User: The target is a DNA binding domain-containing protein of the excisionase family, from Paenibacillaceae, possibly just one domain of it.

Its sequence is: MSLSEKNLLTVKEARSELFDNAISEYKLYEMLRQGELPAVKVGAKYLLRRSSIIEWMAAQEQSALAGK

The starting nanobody, numbered sequentially along the chain, is: QVQLQESGGGLVQAGGSLRLSCAASERISSFFAMGWFRQGPGKEREFAAAIILGGGFTYYADSVKGRFTISRDNDKNTVYLQMNSLKPDDTAVYYCAALRITGVSTAENPNDYNYWGQGTQVTVSS

Here is the predicted structure of the unmutated complex.
Amino acid sequence: MSLSEKNLLTVKEARSELFDNAISEYKLYEMLRQGELPAVKVGAKYLLRRSSIIEWMAAQEQSALAGK
Amino acid sequence: QVQLQESGGGLVQAGGSLRLSCAASERISSFFAMGWFRQGPGKEREFAAAIILGGGFTYYADSVKGRFTISRDNDKNTVYLQMNSLKPDDTAVYYCAALRITGVSTAENPNDYNYWGQGTQVTVSS
């Protein structure tokens, strides 16, 4: 149920729940260091908001379909 | 236009408490984070506390941890900073800030916040 799902995710949780483990943790951290994903860094920790990543994924699909 | 208005500052004796409020002109849930920063006399603006609004995660600078508590009231579009056990070193202008994410932001970095209040003076006398 969507109401029981965590909205704030760690990198490991986001990899599992939103990326289906299709990319490595290393690649996901690389994307975060490069600023490619919406996240907030708090101390040494990255926090990703589920809804923001879902919106980001949709935006990537639209950009790819439109070309450039 | 997003506006943030701080209130609750003032003069207090060391050991005392104050509660700061930051009222936002729109729903605070639209922000990724809100934070409190402070600037003491002759010092750079520094991080005090942040709340990540999607899940209520809170984070504090070491200098205030255990004494300050950040919280929110979504119905009032307001974030609070409860300051206990105040020390003269806590004397500063306290600023509320809000972060609307477009990439990776650092909650402790004032340069990553999009919107700022005017500040409220807190003076702690010995």
């Amino acid at each position: 149920m969507s109401l029981s799902e965590k909205n704030l995710l760690t990198v490991k949780e986001a990899r599992s729940e939103l990326f289906d483990n299709a990319i490595s943790e290393y690649k996901l951290y690389e994307m975060l260091r490069q600023g490619e994903l919406p996240a907030v860094k708090v101390g040494a920790k990255y926090l990703l908001r589920r809804s923001s990543i879902i919106e980001w994924m949709a935006a990537q699909e639209q950009s790819a379909l439109a070309g450039k | 236009q997003v506006q943030l208005q701080e209130s609750g500052g003032g003069l207090v004796q060391a050991g005392g408490s104050l509660r700061l409020s930051c009222a936002a002109s729109e729903r605070i849930s639209s922000f990724f984070a809100m934070g409190w920063f402070r600037q003491g006399p002759g010092k750079e603006r520094e991080f005090a506390a942040a709340i990540i609004l999607g899940g209520g995660f809170t984070y504090y600078a070491d200098s205030v941890k255990g004494r300050f508590t950040i919280s929110r009231d979504n119905d009032k579009n307001t974030v609070y900073l409860q300051m206990n056990s105040l020390k003269p070193d806590d004397t500063a202008v306290y600023y509320c800030a809000a972060l609307r994410i477009t990439g990776v932001s650092t909650a402790e970095n004032p340069n990553d916040y999009n919107y700022w209040g005017q500040g409220t003076q807190v003076t702690v006398s010995s």

Where is the site?

Model: It centers on the target's strand residues A39 to V42 and K45 to L48, bordered by N7, L8, P38, G43 and R49 in loops. The nanobody's CDR3 hydrogen-bonds backbone to backbone with A39 and K41, while CDR1 and CDR2 cover neighboring, largely hydrophobic side chains. All structures and binding changes here come from a computational model of the interface, not from measurement.

User: The binder's S29, in CDR1, only grazes the target's R49. What does S29->L do?

Model: It is predicted to be tolerated, with essentially no change, so the starting design remains the incumbent. Leucine also just brushes R49, probably too peripheral to matter.

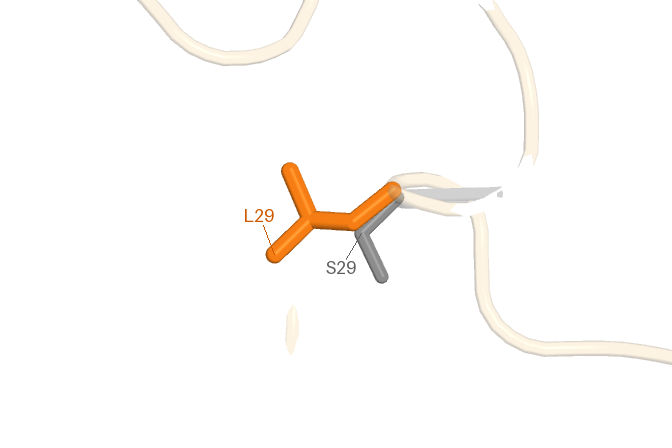
S29->L, with no target residue near enough to draw; close-ups show old side chains gray, new ones orange and target residues blue. Here and below, any dashes link polar atoms that lie close in one sampled model; the discussion ignores those that don't recur across predictions.

User: In CDR2, F57 rests against the target's V42 and L47; in CDR3, S105 makes backbone hydrogen bonds with the target's A39 and K41. What about F57->R/S105->R?

Model: The pair is predicted to be damaging and is dropped. No reliable pose emerges. Positive charges may sit poorly beside hydrophobic residues and K41, though either edit could be responsible.

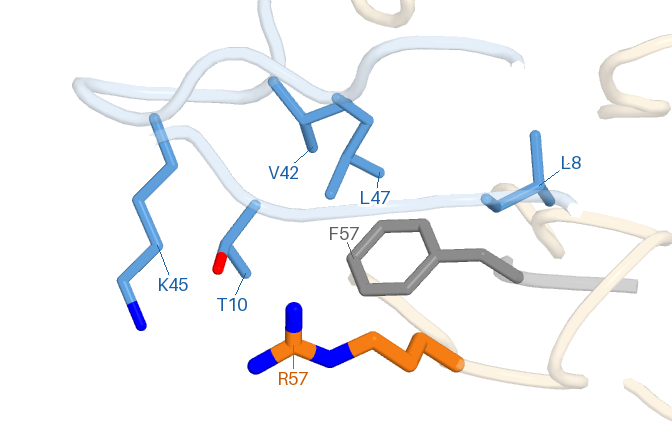
F57->R near the target's V42, K45 and L47.

User: And F32->Y/I101->A/E108->R? F32, in CDR1, contacts the target's V40 and R49. In CDR3, I101 covers the target's P38 and A39, while E108 touches V42 and hydrogen-bonds to G43's backbone.

Model: The model finds this variant damaging, and the incumbent stays. Its placement is uncertain. Alanine may give up hydrophobic contact and arginine reverses a charge, but the edits cannot be judged separately.

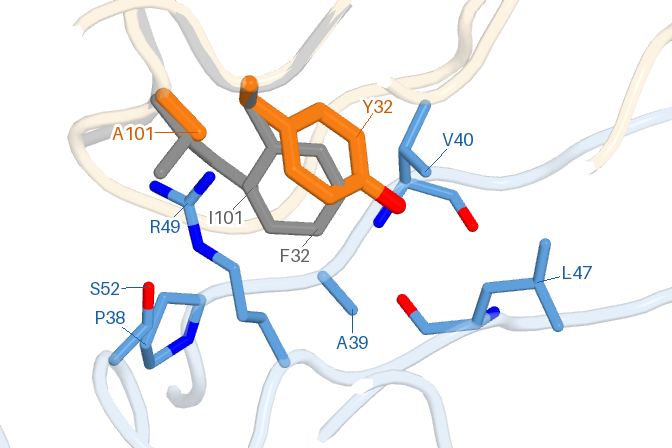
F32->Y/I101->A, overlaid on the earlier pose, near the target's P38, A39, V40 and R49.

User: G55, in CDR2, lightly brushes the target's L8. How does G55->N fare?

Model: It is predicted to be damaging and is set aside. The model cannot place the binder confidently; perhaps this loop needs glycine's flexibility or small size.

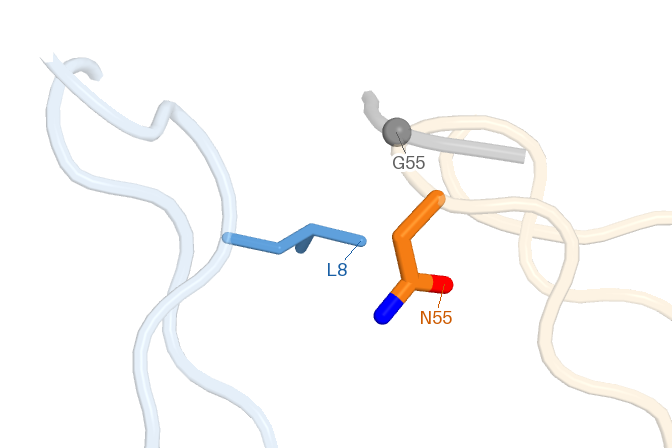
G55->N beside the target's L8.

User: What about I101->F, where isoleucine meets the target's P38 and A39?

Model: That is damaging in the prediction, so isoleucine stays. The pose becomes unreliable, possibly because a ring is too bulky so near the paired backbones.

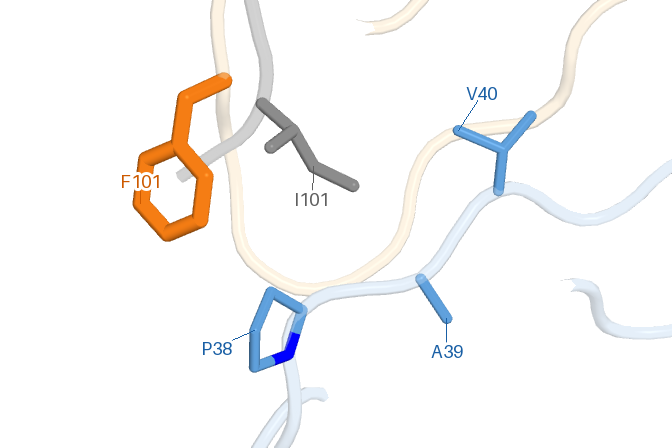
I101->F near the target's P38, A39 and V40.

User: What happens with F32->Y/F57->Y? The first phenylalanine lies against the target's V40 and R49, the second against V42 and L47.

Model: This variant is predicted to be advantageous and becomes the incumbent. Both rings keep their partners. Y32 also reaches A39 and hydrogen-bonds to R49's backbone, and the binder's L53 gains a backbone hydrogen bond to R49. Adding polar bonding while preserving aromatic contact plausibly helps, although neither edit is isolated.

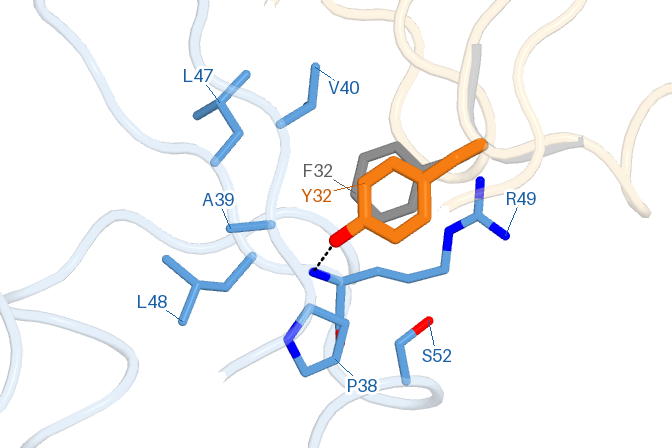
F32->Y near the target's A39, V40 and R49.

User: How about G54->A/I101->V/Y113->W? G54, in CDR2, bonds through its backbone to the target's N7, I101 covers P38 and A39, and Y113, in CDR3, has no lasting target contact.

Model: Together they are computed to be advantageous, and the incumbent takes all three. A54 nestles against N7 and R49, V101 keeps isoleucine's partners, and W113 stays off the target. The binder's F31 and L53 lose their bonds to R49, and its I52 leaves V42. Small hydrophobic side chains may fit more snugly, but credit cannot be assigned.

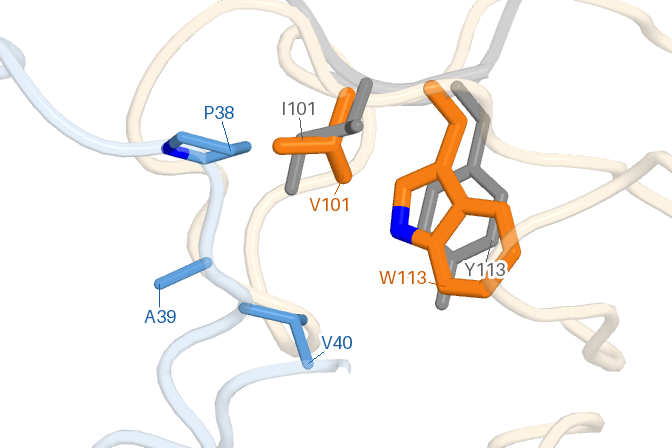
I101->V/Y113->W, with the target's P38, A39 and V40.

User: Y57 lies against the target's V42 and L47. What does Y57->W do?

Model: The prediction is that it is damaging, so tyrosine remains. Tryptophan keeps both partners and adds L8, so the contacts do not explain the loss.

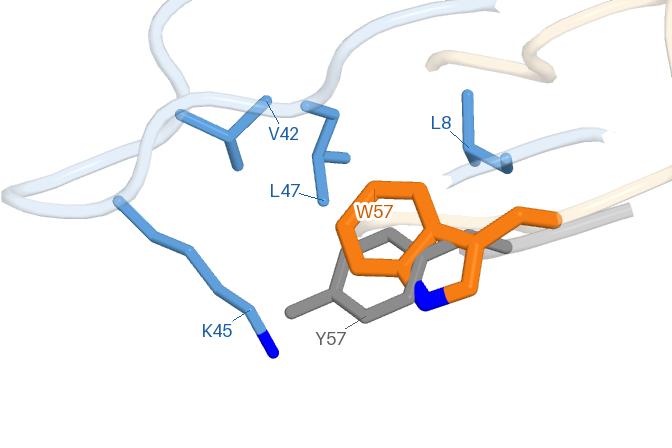
Y57->W among the target's L8, V42, K45 and L47.

User: And Y32->I/V101->Y? In the incumbent, Y32 touches the target's A39, V40 and R49 and bonds to the backbone of L47 and R49; V101 meets P38 and A39.

Model: This is predicted to be severely damaging and is discarded. No trustworthy pose remains. Isoleucine lacks tyrosine's ring and hydroxyl, and a ring at 101 may crowd the strand, as suspected for phenylalanine. Either could contribute.

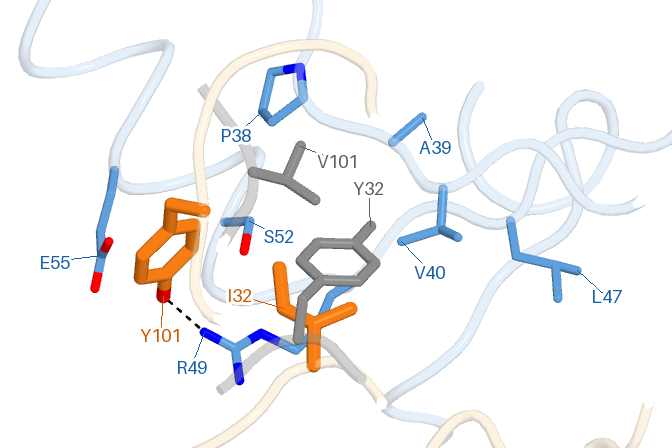
Y32->I/V101->Y near the target's P38, A39, V40 and R49.

User: I52, in CDR2, sits against the target's L8 and V40. What about I52->N?

Model: The model expects it to be highly damaging, and I52 is retained. The binding pose is uncertain, probably because a polar amide is a poor partner for leucine and valine.

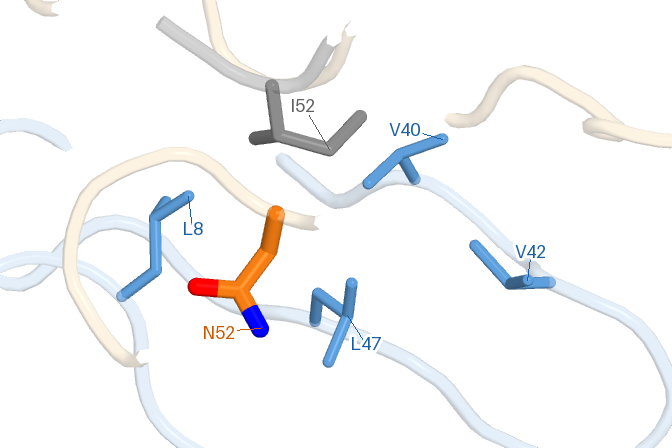
I52->N near the target's L8, V40, V42 and L47.

User: How does Y57->R fare, replacing the ring beside the target's V42 and L47?

Model: It is predicted to be strongly damaging, leaving the incumbent unchanged. The model settles on no dependable arrangement. As with the earlier arginine here, charge seems ill suited to a hydrophobic patch near the target's K45.

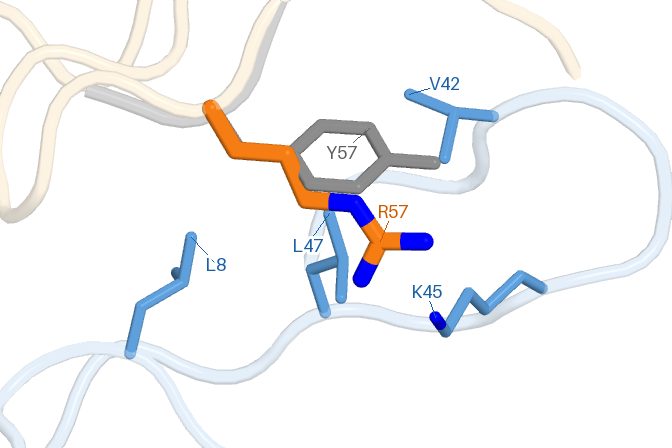
Y57->R, overlaid on the earlier pose, near the target's V42, K45 and L47.

User: In CDR3, T102 skims the target's P38, and S105 pairs with the backbone of A39 and K41. What does T102->W/S105->E do?

Model: Severely damaging is the prediction, and neither edit is kept. The complex cannot be modelled with confidence. Long charged residues of either sign at 105 may disturb backbone pairing, but each comes with another edit.

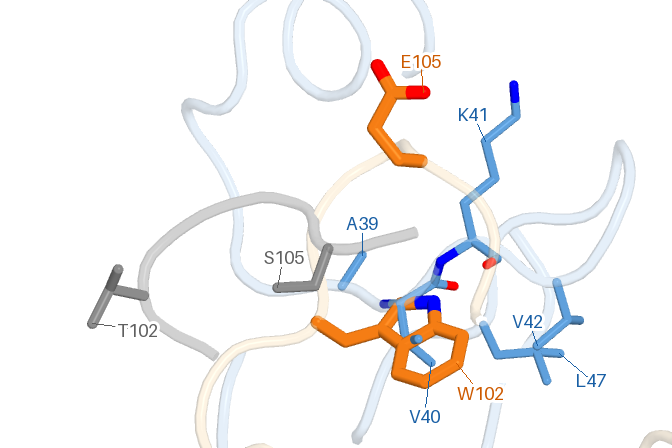
T102->W/S105->E, overlaid on the earlier pose, near the target's A39, V40 and K41.

User: What about G55->L, at the glycine grazing the target's L8?

Model: It is computed to be very damaging, so glycine stays. Again there is no convincing pose. With polar and hydrophobic replacements both losing, the constraint is probably space or loop shape.

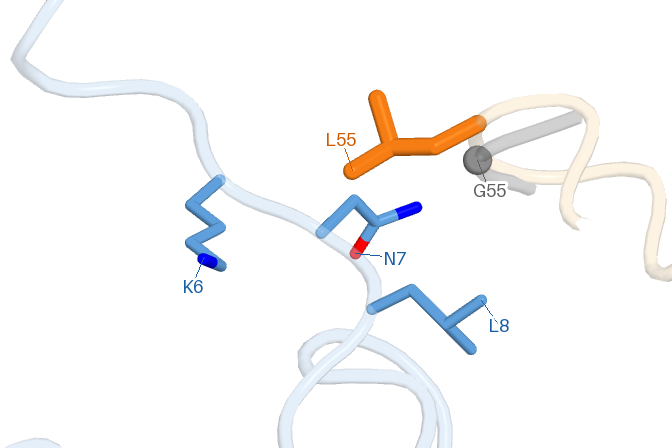
G55->L near the target's K6, N7 and L8.

User: T106, in CDR3, makes slight contact with the target's K41. And T106->E?

Model: The edit is predicted to be damaging and is not carried forward. Glutamate lies against K41 without a modelled salt bridge, while the binder's E108 loses its bond to G43. That loss may outweigh the closer contact.

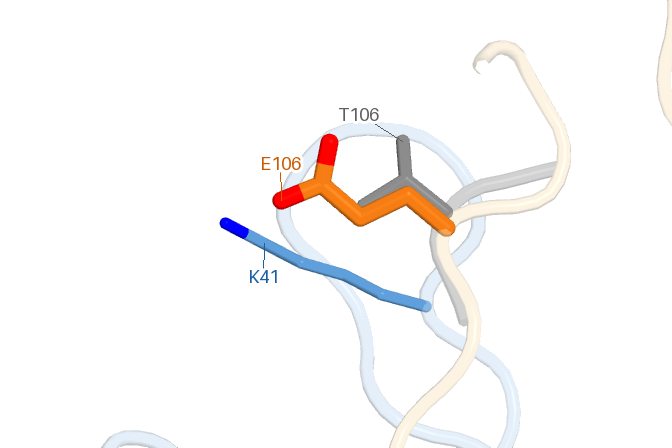
T106->E beside the target's K41.

User: A107, also in CDR3, shares a backbone hydrogen bond with the target's K41. What does A107->V do?

Model: It is advantageous in the model and joins the incumbent. Valine keeps that bond and adds contact with V40 and V42. The binder's V104 also reaches A39, though its I52 leaves V40. A branched, strand-favoring side chain probably complements the target's valines.

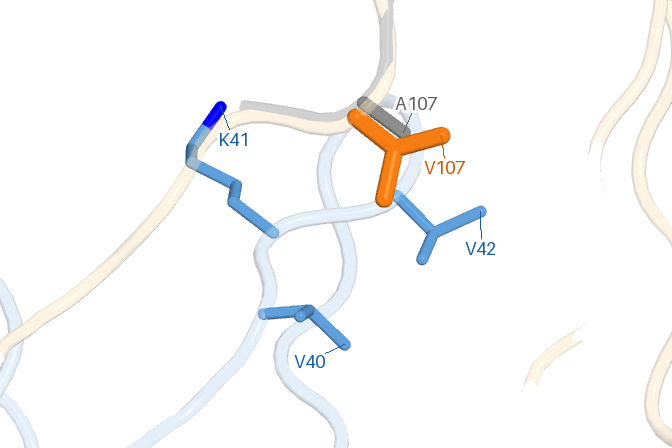
A107->V beside the target's V40, K41 and V42.

User: G56, in CDR2, has no persistent target contact. How about G56->D?

Model: It is predicted to be advantageous, giving a new incumbent. Aspartate has no stable target contact either, so the interface contacts do not explain the gain.

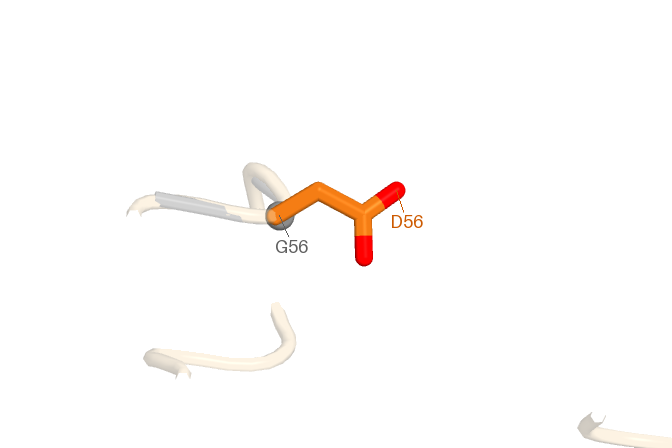
G56->D, with no target residue near enough to draw.

User: Which design is best overall?

Model: The one carrying F32->Y/G54->A/G56->D/F57->Y/I101->V/A107->V/Y113->W. It is predicted to be far better than the start, with a confidently modelled interface.

Its sequence is: QVQLQESGGGLVQAGGSLRLSCAASERISSFYAMGWFRQGPGKEREFAAAIILAGDYTYYADSVKGRFTISRDNDKNTVYLQMNSLKPDDTAVYYCAALRVTGVSTVENPNDWNYWGQGTQVTVSS

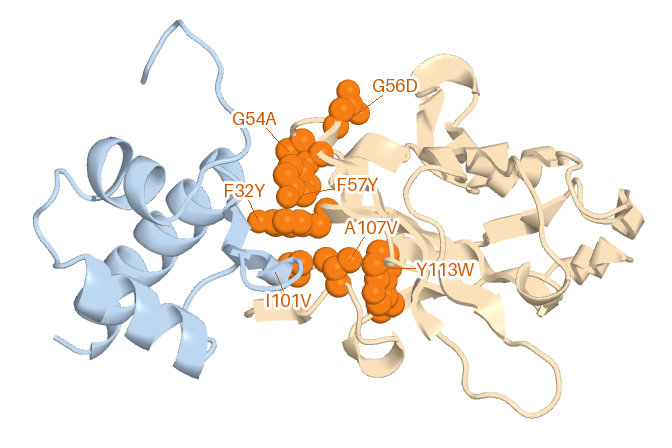
The final complex, target pale blue and binder pale orange, with changed side chains as orange spheres.

User: What does this target want from a binder?

Model: The predictions favor a CDR3 that pairs with the target's A39 and K41 through the backbone of G103, S105 and V107. Compact hydrophobic side chains flank that pairing: V101 over the target's P38 and A39, V104 against L32, G35, A39 and Y46, and V107 against V40 and V42. The binder's E108 adds a bond to G43's backbone.

In the other loops, they favor tyrosine at 32, bonding to the target's R49, hydrophobic I52 beside L8, small A54 by N7, and Y57 and Y59 over the L8, L47 and V42 patch. Aspartate at 56 helps for unclear reasons, and the edits at 32, 54 and 113, like Y57 and V101, gain only in combination.

They disfavor replacing G55, asparagine at 52, arginine or tryptophan at 57, rings at 101, glutamate at 106 and, less certainly, long charged residues at 105.